# Substitutions in a nanobody against a DUF2621 family protein

The target was a DUF2621 family protein from an Omnitrophica bacterium, possibly just one domain of it: MDVKWDQKTKEHFDQIITNLPQFHRSIAEQLVKESAESLARERNSQSVQENDLVIAFFNEVPPAFKDMMKRLFNQQGIDYTKYVKE

The starting binder was a nanobody of 118 residues: EVQLVESGGGLVQPGGSLRLSCAASGYTFGIELMGWYRQAPGKGREFVAAIYRSGGAAYADSVKGRFTISRDNSKNTVYLQMNSLRAEDTAVYYCAAELESDLDRIYWGQGTQVTVSS

Folding the sequences together gives this model.
Amino acid sequence: MDVKWDQKTKEHFDQIITNLPQFHRSIAEQLVKESAESLARERNSQSVQENDLVIAFFNEVPPAFKDMMKRLFNQQGIDYTKYVKE
Amino acid sequence: EVQLVESGGGLVQPGGSLRLSCAASGYTFGIELMGWYRQAPGKGREFVAAIYRSGGAAYADSVKGRFTISRDNSKNTVYLQMNSLRAEDTAVYYCAAELESDLDRIYWGQGTQVTVSS
Repeated sequence: MDVKWDQKTKEHFDQIITNLPQFHRSIAEQLVKESAESLARERNSQSVQENDLVIAFFNEVPPAFKDMMKRLFNQQGIDYTKYVKE
Repeated sequence: EVQLVESGGGLVQPGGSLRLSCAASGYTFGIELMGWYRQAPGKGREFVAAIYRSGGAAYADSVKGRFTISRDNSKNTVYLQMNSLRAEDTAVYYCAAELESDLDRIYWGQGTQVTVSS
């Protein structure tokens, strides 16, 4: 099933990727995109939403980058704590 | 200081296979991200594949399904299995690594030549 992205969620994804270190961008973008799309499919959604994006980042990005991810989510106005426990 | 040493390049016919290796040494921190870039004559250096310490891996579209990246964390060595090689894969292949302690710096190997020619 071809999964589309909620427009606002896609904008957040693109902005976060742009703010990652260059070497990290290529692998993070691919892994997070695939994970977020898979999560949306598992809940039978036709679109990737904010919850899918946040969970995918926390699942795929190594622990060393998690503080950076939290900062980037906060800069986007995303309350990541709604979806993941700290 | 981290040093990366590539090996495994060579001349191969179209449809053939090669396995590249890159061993990291001189590190004092974890090497979180390792990968491969390549540079063909007259072109810029382009992303090929990368792999996190955890095993999560990503590939350029042009090599998906043909190349497989893997990693031995006990040796801090990354491998690139290259199958179904094509003339457009001809390039110098560079190993790259990023330390978790300095996310803005990429360490590069010296490069290994891969030539795919009939």

The site was largely helical. One stretch of the target supplied Phe23, His24, Ser26, Ile27, Gln30 and Leu31, and another supplied Pro62, Ala64 and Phe65. The nanobody met them with all three CDR loops and with its framework residues Tyr37 and Phe47. Numbering runs sequentially along each chain, without an antibody scheme.

All structures were predicted, and every ranking reflects a computed assessment of the interface, not a measurement. Each variant was built from and compared with the current lead, initially the starting design.

## Ala58Val

The binder's Ala58, in CDR2, rested against target Ile27 and Gln30. With valine there, the variant ranked far worse. It could not be placed on the target with confidence, perhaps because a side chain that branches so near the backbone needs more room than the helix leaves.

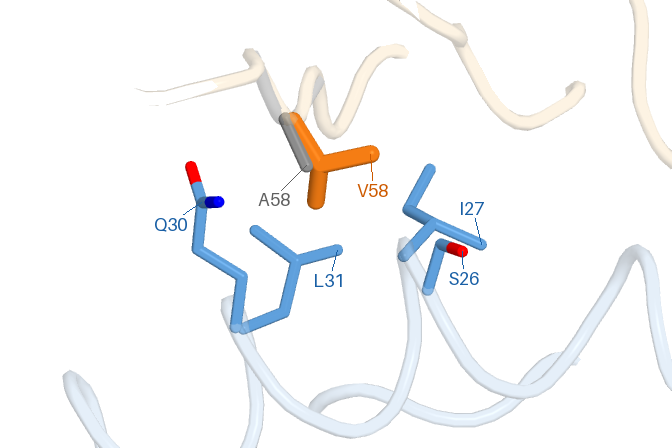
Ala58Val is laid onto the earlier design's pose near Ser26, Ile27, Gln30 and Leu31, with the old side chain gray, the new one orange and target residues blue. The close-ups each come from a single predicted structure, whose polar contacts are dashed; the discussion ignores those that don't recur across predictions.

## Tyr52Met and Glu100Asp

Tyr52 in CDR2 hydrogen-bonded to target His24 and lay against His24, Ile27, Leu31 and Pro62, while Glu100 in CDR3 only grazed target Ala64. The double substitution ranked far worse. Methionine kept the hydrophobic partners but lost His24, and aspartate remained marginal. The missing ring and hydrogen bond were the likelier cause, though the substitutions were not separated.

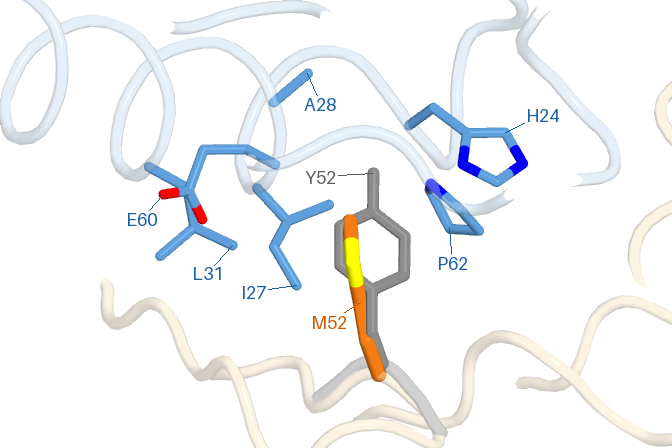
Tyr52Met is shown among target His24, Ile27, Leu31 and Pro62.

## Ala50Ser and Ile106Pro

Ala50 in CDR2 contacted target Ile27, and Ile106 in CDR3 contacted target Phe23. This variant ranked better and became the current lead, carrying both substitutions forward.

Serine only brushed Ile27, while proline stayed against Phe23. The binder's Asp104 now reached target Pro21, and its framework Trp108 joined the residues around Phe23. Proline restricts the backbone and may have settled CDR3 into a useful shape, but neither substitution could be credited alone.

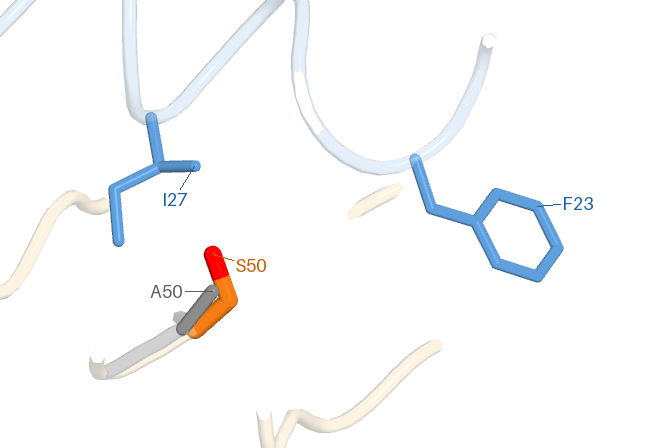
Ala50Ser is shown beside target Phe23 and Ile27.

## Leu33Met and Ala57Leu

In the current lead, Leu33 of CDR1 touched target Phe23, His24 and Ile27. Ala57 of CDR2 skimmed target Ile27 and Leu31. Changing both gave a design that ranked worse. Methionine no longer reached Ile27, and the leucine at 57 made no firmer contact than alanine had. A poorer fit at 33 was plausible, although the pairing left this uncertain.

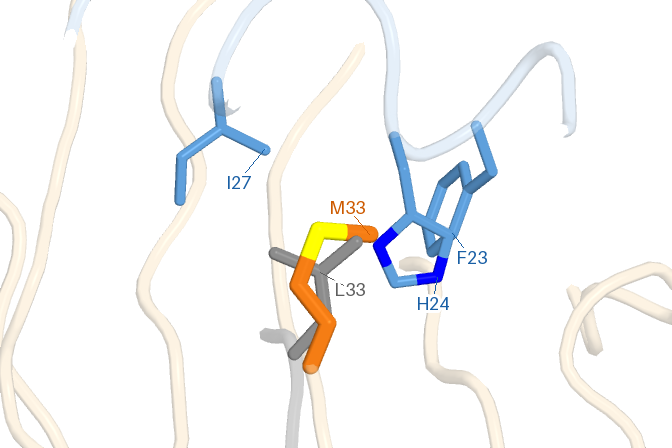
Leu33Met is shown with target Phe23, His24 and Ile27.

## Ala58Asn

Asparagine replaced the binder's Ala58 against target Ile27 and Gln30, and the variant ranked worse. The new side chain kept those partners, touched target Ser26 and hydrogen-bonded to its backbone. However, the binder's Phe47 lost Ser26, and its Tyr59 lost a backbone hydrogen bond to Gln30. The extra bulk seemed to cost the neighbors more than the new bond repaid.

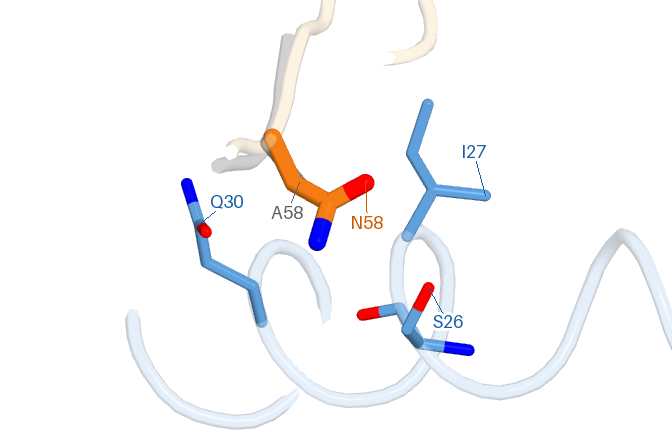
Ala58Asn is shown next to target Ser26, Ile27 and Gln30.

## Tyr52Gly and Glu98Gly

Tyr52 spanned target His24, Ile27, Leu31 and Pro62. Glu98 in CDR3 lay against target Phe23 and, like the tyrosine, hydrogen-bonded to His24. With glycine at both positions, the design ranked far worse, and no reliable binding arrangement emerged. Removing both side chains probably left His24 poorly supported and loosened the loops, though each substitution's share was unknown.

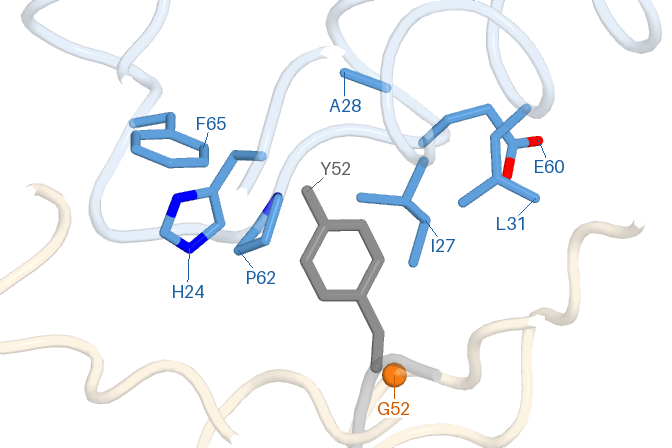
Tyr52Gly is shown with target His24, Ile27, Leu31, Pro62 and Phe65.

## Leu33Gly

This substitution removed the binder's leucine side chain from between target Phe23, His24 and Ile27. The result ranked worse. Glycine retained only a faint contact with Phe23, and the binder's Trp108 lost that ring too, although its Glu98 moved against His24. Leucine had probably filled a hydrophobic space that glycine left open.

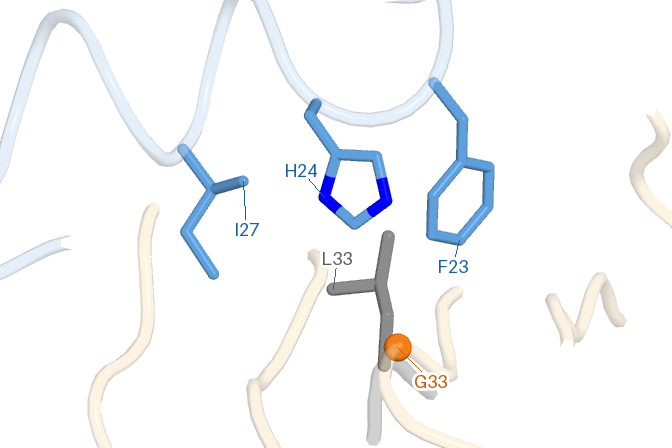
Leu33Gly is shown facing target Phe23, His24 and Ile27.

## Ser50Arg and Leu103Tyr

The binder's Ser50 lightly touched target Ile27. Leu103 in CDR3 lay against target His24, Ala64 and Phe65, with a backbone hydrogen bond to His24. Together the substitutions ranked far worse.

Arginine contacted target Phe23 and hydrogen-bonded to its backbone and to Ser26. Tyrosine touched Pro21 and Phe65 but gave up His24 and Ala64. The binder's Phe47 and Trp108 also lost their contacts, suggesting that one or both larger residues disturbed the overall fit.

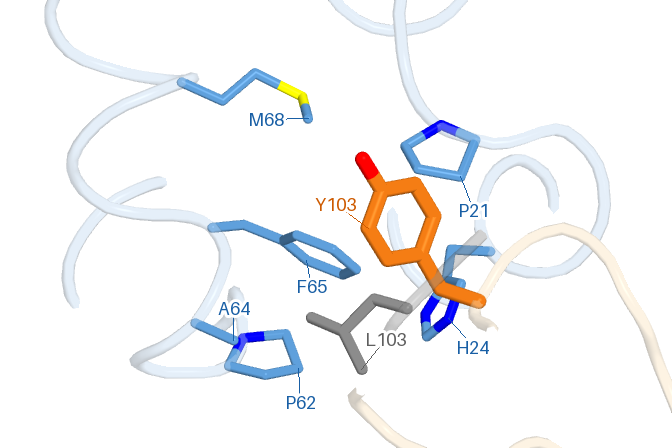
Leu103Tyr is shown among target Pro21, His24, Ala64 and Phe65.

## Ala58Thr

Threonine took the place of the binder's Ala58, beside target Ile27 and Gln30. This variant ranked far worse. Those contacts survived, but the binder again lost Phe47's contact with Ser26 and Tyr59's backbone bond to Gln30. Valine, asparagine and threonine differ in polarity yet all exceed alanine in size, which pointed to crowding, especially with the early branching of valine and threonine.

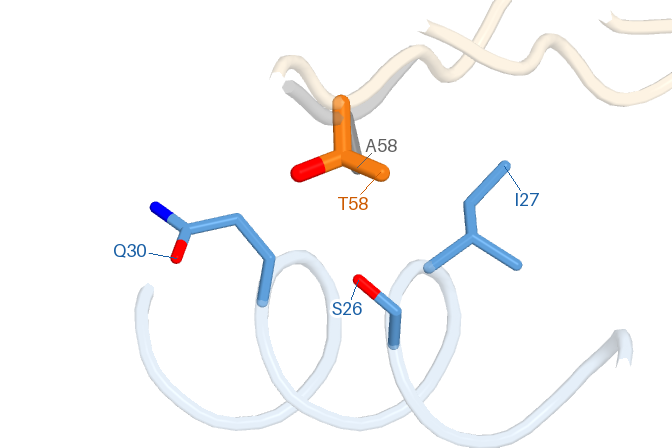
Ala58Thr is shown against target Ser26, Ile27 and Gln30.

## Glu98Thr

The binder's Glu98 touched target Phe23 and hydrogen-bonded to His24. Threonine ranked better here, and this variant became the current lead. It kept a hydrogen bond to His24 while giving up the Phe23 contact. A short, neutral side chain may have supplied that bond without the cost of burying a flexible, charged one beside an aromatic ring.

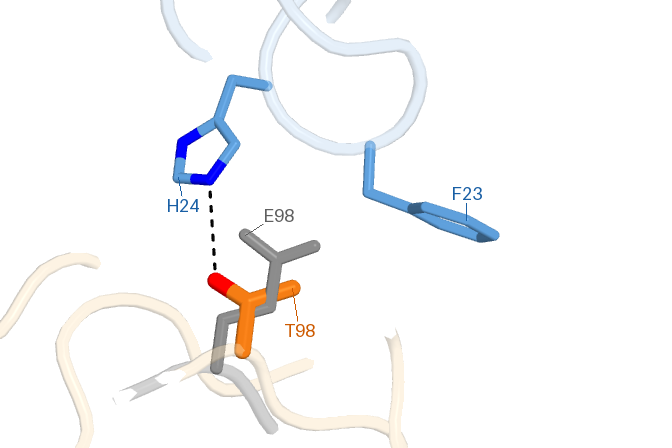
Glu98Thr is shown with target Phe23 and His24.

## Ser50Leu

The binder's Ser50, at the edge of contact with target Ile27, was exchanged for leucine. The ranking stayed about the same, and the current lead was kept. Leucine met Ile27 more fully, but the binder's Tyr52 no longer rested against His24, so the gain and loss may have canceled.

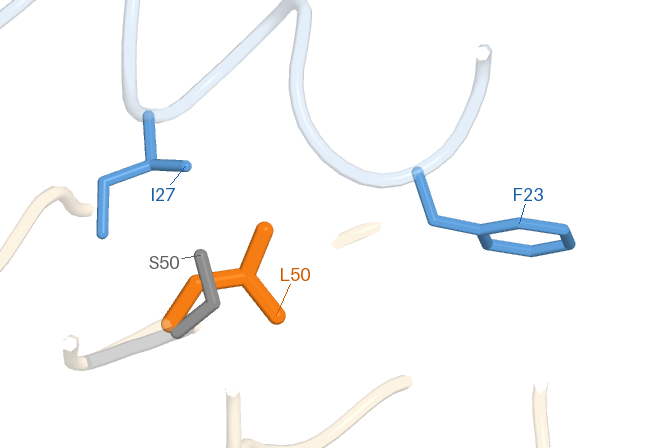
Ser50Leu is shown near target Phe23 and Ile27.

## Ala57Phe

The binder's Ala57 made only glancing contact with target Ile27 and Leu31. Phenylalanine ranked about level with it and was not carried forward. Even this large ring merely skimmed the same residues, as leucine had, suggesting that the side chain pointed largely away from the target.

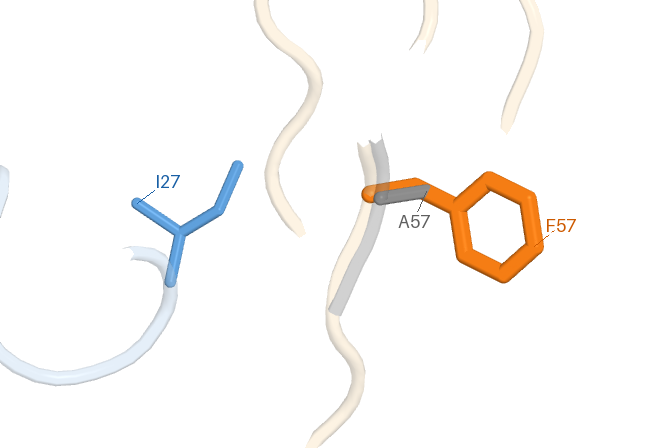
Ala57Phe is shown with target Ile27.

## Tyr52Val

Here Tyr52, which bridged target His24, Ile27, Leu31 and Pro62, was changed alone. The valine variant ranked far worse. It reached only Ile27, the side-chain hydrogen bond to His24 disappeared, and the binder's Leu103 lost its backbone bond to that histidine too. Hydrophobic character seemed insufficient without the ring's reach and polar group.

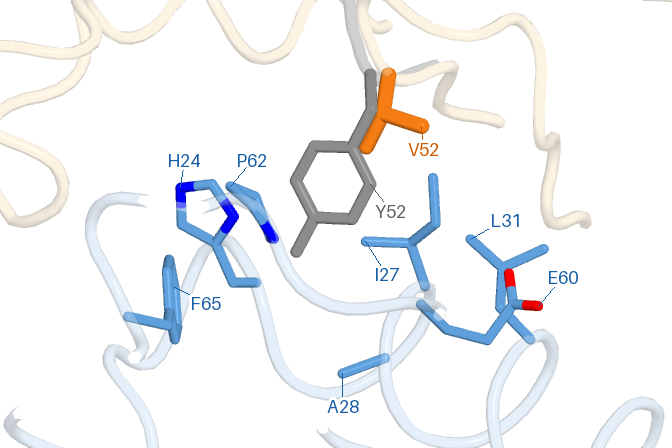
Tyr52Val is shown among target His24, Ile27, Leu31 and Pro62.

## Leu33Arg and Ala58Met

The binder's Leu33 sat against target Phe23, His24 and Ile27, and its Ala58 against Ile27 and Gln30. The pair of substitutions ranked far worse, with no dependable model of the complex. Either could have been responsible: arginine brought a charge to a largely hydrophobic spot, and methionine added bulk where larger residues had already fared poorly.

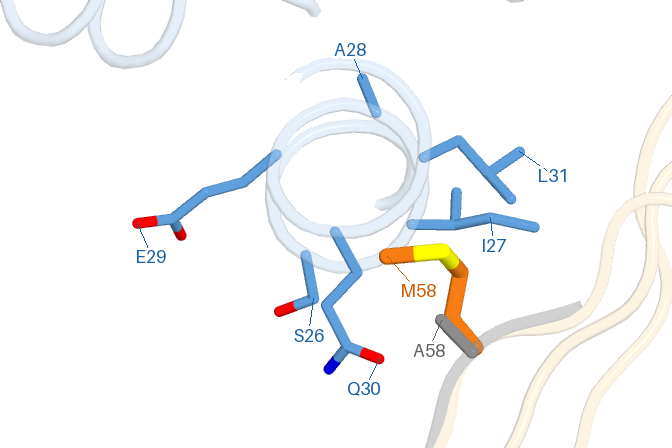
Ala58Met is laid onto the earlier design's pose beside target Ser26, Ile27, Gln30 and Leu31.

## Gly56Trp

Gly56 in CDR2 lay just within reach of target Ile27 and Leu31. Introducing tryptophan made the design rank far worse. The new ring contacted target Leu31 and Glu60, while the binder's Tyr52 no longer lay against His24. The bulk may have displaced CDR2, or the loop may have needed a backbone shape that glycine adopts most easily.

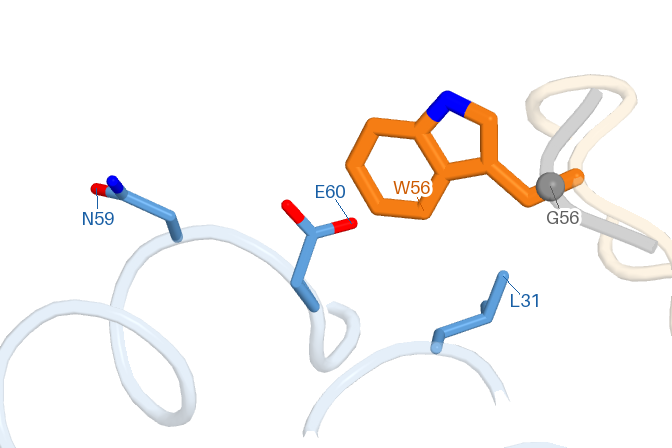
Gly56Trp is shown with target Leu31, Asn59 and Glu60.

## Tyr52Trp

Tryptophan replaced the binder's Tyr52, with its hydrogen bond to target His24 and its contacts with His24, Ile27, Leu31 and Pro62. The variant ranked better and took over as the current lead.

Tryptophan no longer lay against His24 but still hydrogen-bonded to it. It kept Ile27, Leu31 and Pro62 and extended to target Ala28 and Val61. The broader ring probably filled the hydrophobic space between the two target stretches more completely, while offering a donor that methionine, glycine and valine lacked.

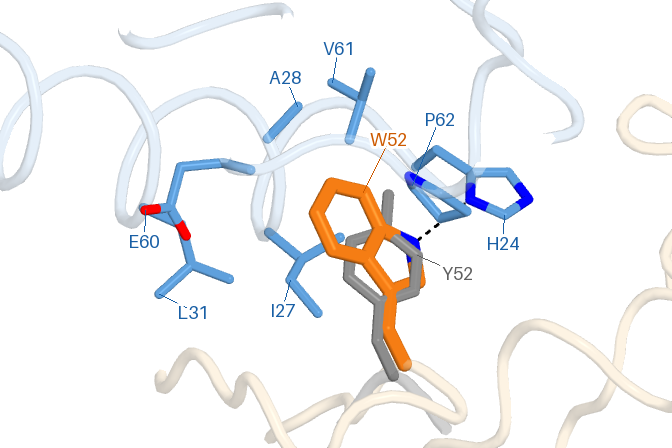
Tyr52Trp is shown among target His24, Ile27, Ala28, Leu31, Val61 and Pro62.

## Glu32Trp

Glu32 in CDR1 rested against target Pro62. With tryptophan in its place, the design ranked worse. The ring kept Pro62 and added target Pro63, so the contacts did not explain the decline.

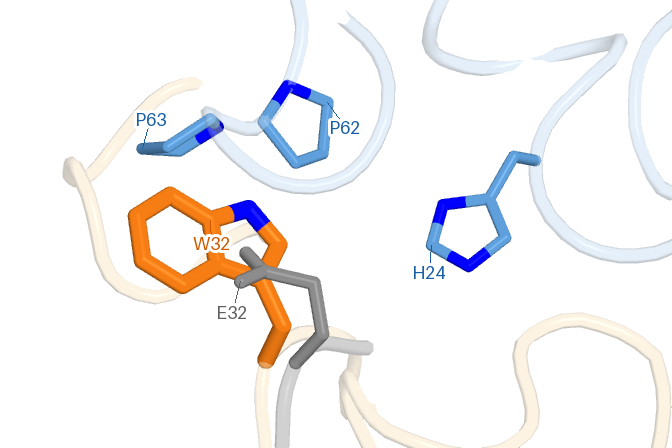
Glu32Trp is shown beside target His24, Pro62 and Pro63.

## Tyr59Glu

The binder's Tyr59 used its backbone to hydrogen-bond to target Gln30. Glutamate left the ranking essentially unchanged and was not adopted. The backbone bond persisted, and the binder's Lys64 gained a hydrogen bond to Gln30 without evident benefit. Side-chain identity probably mattered little because the main chain made the contact.

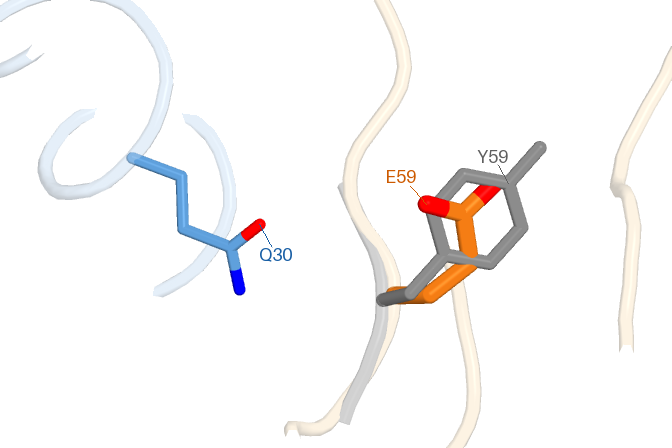
Tyr59Glu is shown with target Gln30.

## Trp52Leu

The current lead's Trp52 hydrogen-bonded to target His24 and covered Ile27, Ala28, Leu31, Val61 and Pro62. Leucine ranked worse. It kept only Ile27 and Pro62 and lost the hydrogen bond, consistent with a position that favored a large aromatic donor.

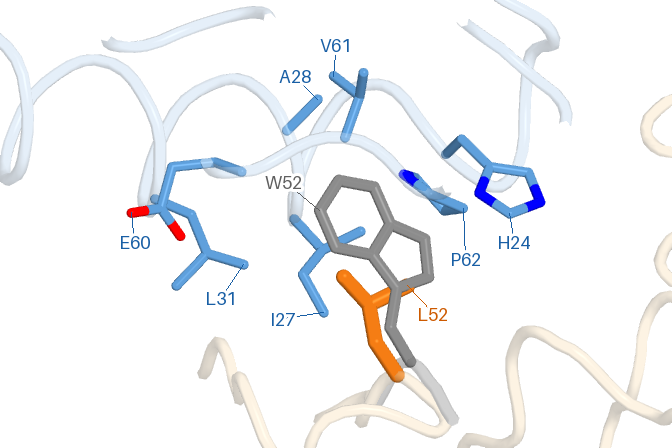
Trp52Leu is shown with target His24, Ile27, Ala28, Leu31, Val61 and Pro62.

## The final design

The best design overall carried Ala50Ser, Tyr52Trp, Glu98Thr and Ile106Pro. It ranked far better than the start, and its interface was predicted with confidence, though real binding remains unknown.

Its sequence was: EVQLVESGGGLVQPGGSLRLSCAASGYTFGIELMGWYRQAPGKGREFVASIWRSGGAAYADSVKGRFTISRDNSKNTVYLQMNSLRAEDTAVYYCAATLESDLDRPYWGQGTQVTVSS

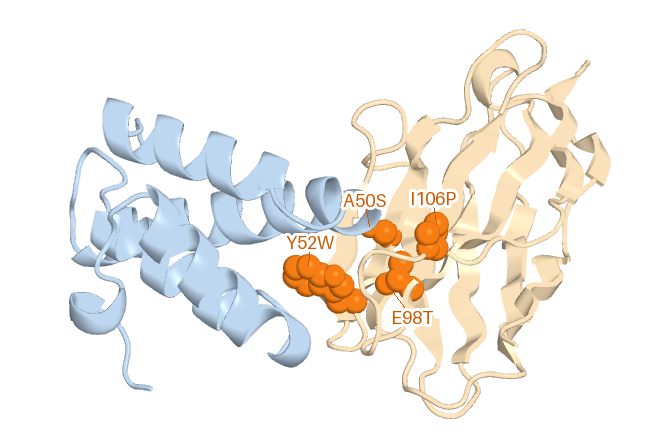
The final complex is shown with the target pale blue, the binder pale orange and the side chains that differ from the start as orange spheres.

## What this target wants from a binder

The predictions favor a large aromatic donor at binder position 52, best of all tryptophan, which bonds to target His24 while covering the hydrophobic surface from Ile27 to Pro62. At 98, they prefer short, neutral threonine to glutamate as another partner for His24.

They also favor enclosing target Phe23 with hydrophobic side chains, here the binder's Leu33, Tyr37, Pro106 and Trp108, although proline's benefit was seen only together with Ser50. The binder's Leu103 covers the adjoining surface around target Ala64 and Phe65.

Along the target helix, the models favor keeping binder positions 56 and 58 small. Alanine at 58 appears to leave room for Phe47 to meet target Ser26 and for the backbone at 59 to bond to Gln30. Positions 50, 57 and 59 tolerated the single substitutions tried.

The changes to avoid, on these predictions, are smaller aliphatic residues at 52, an emptied position 33, anything larger than alanine at 58, and tryptophan at 32 or 56. A new contact offers little predicted advantage when it costs the neighboring residues theirs.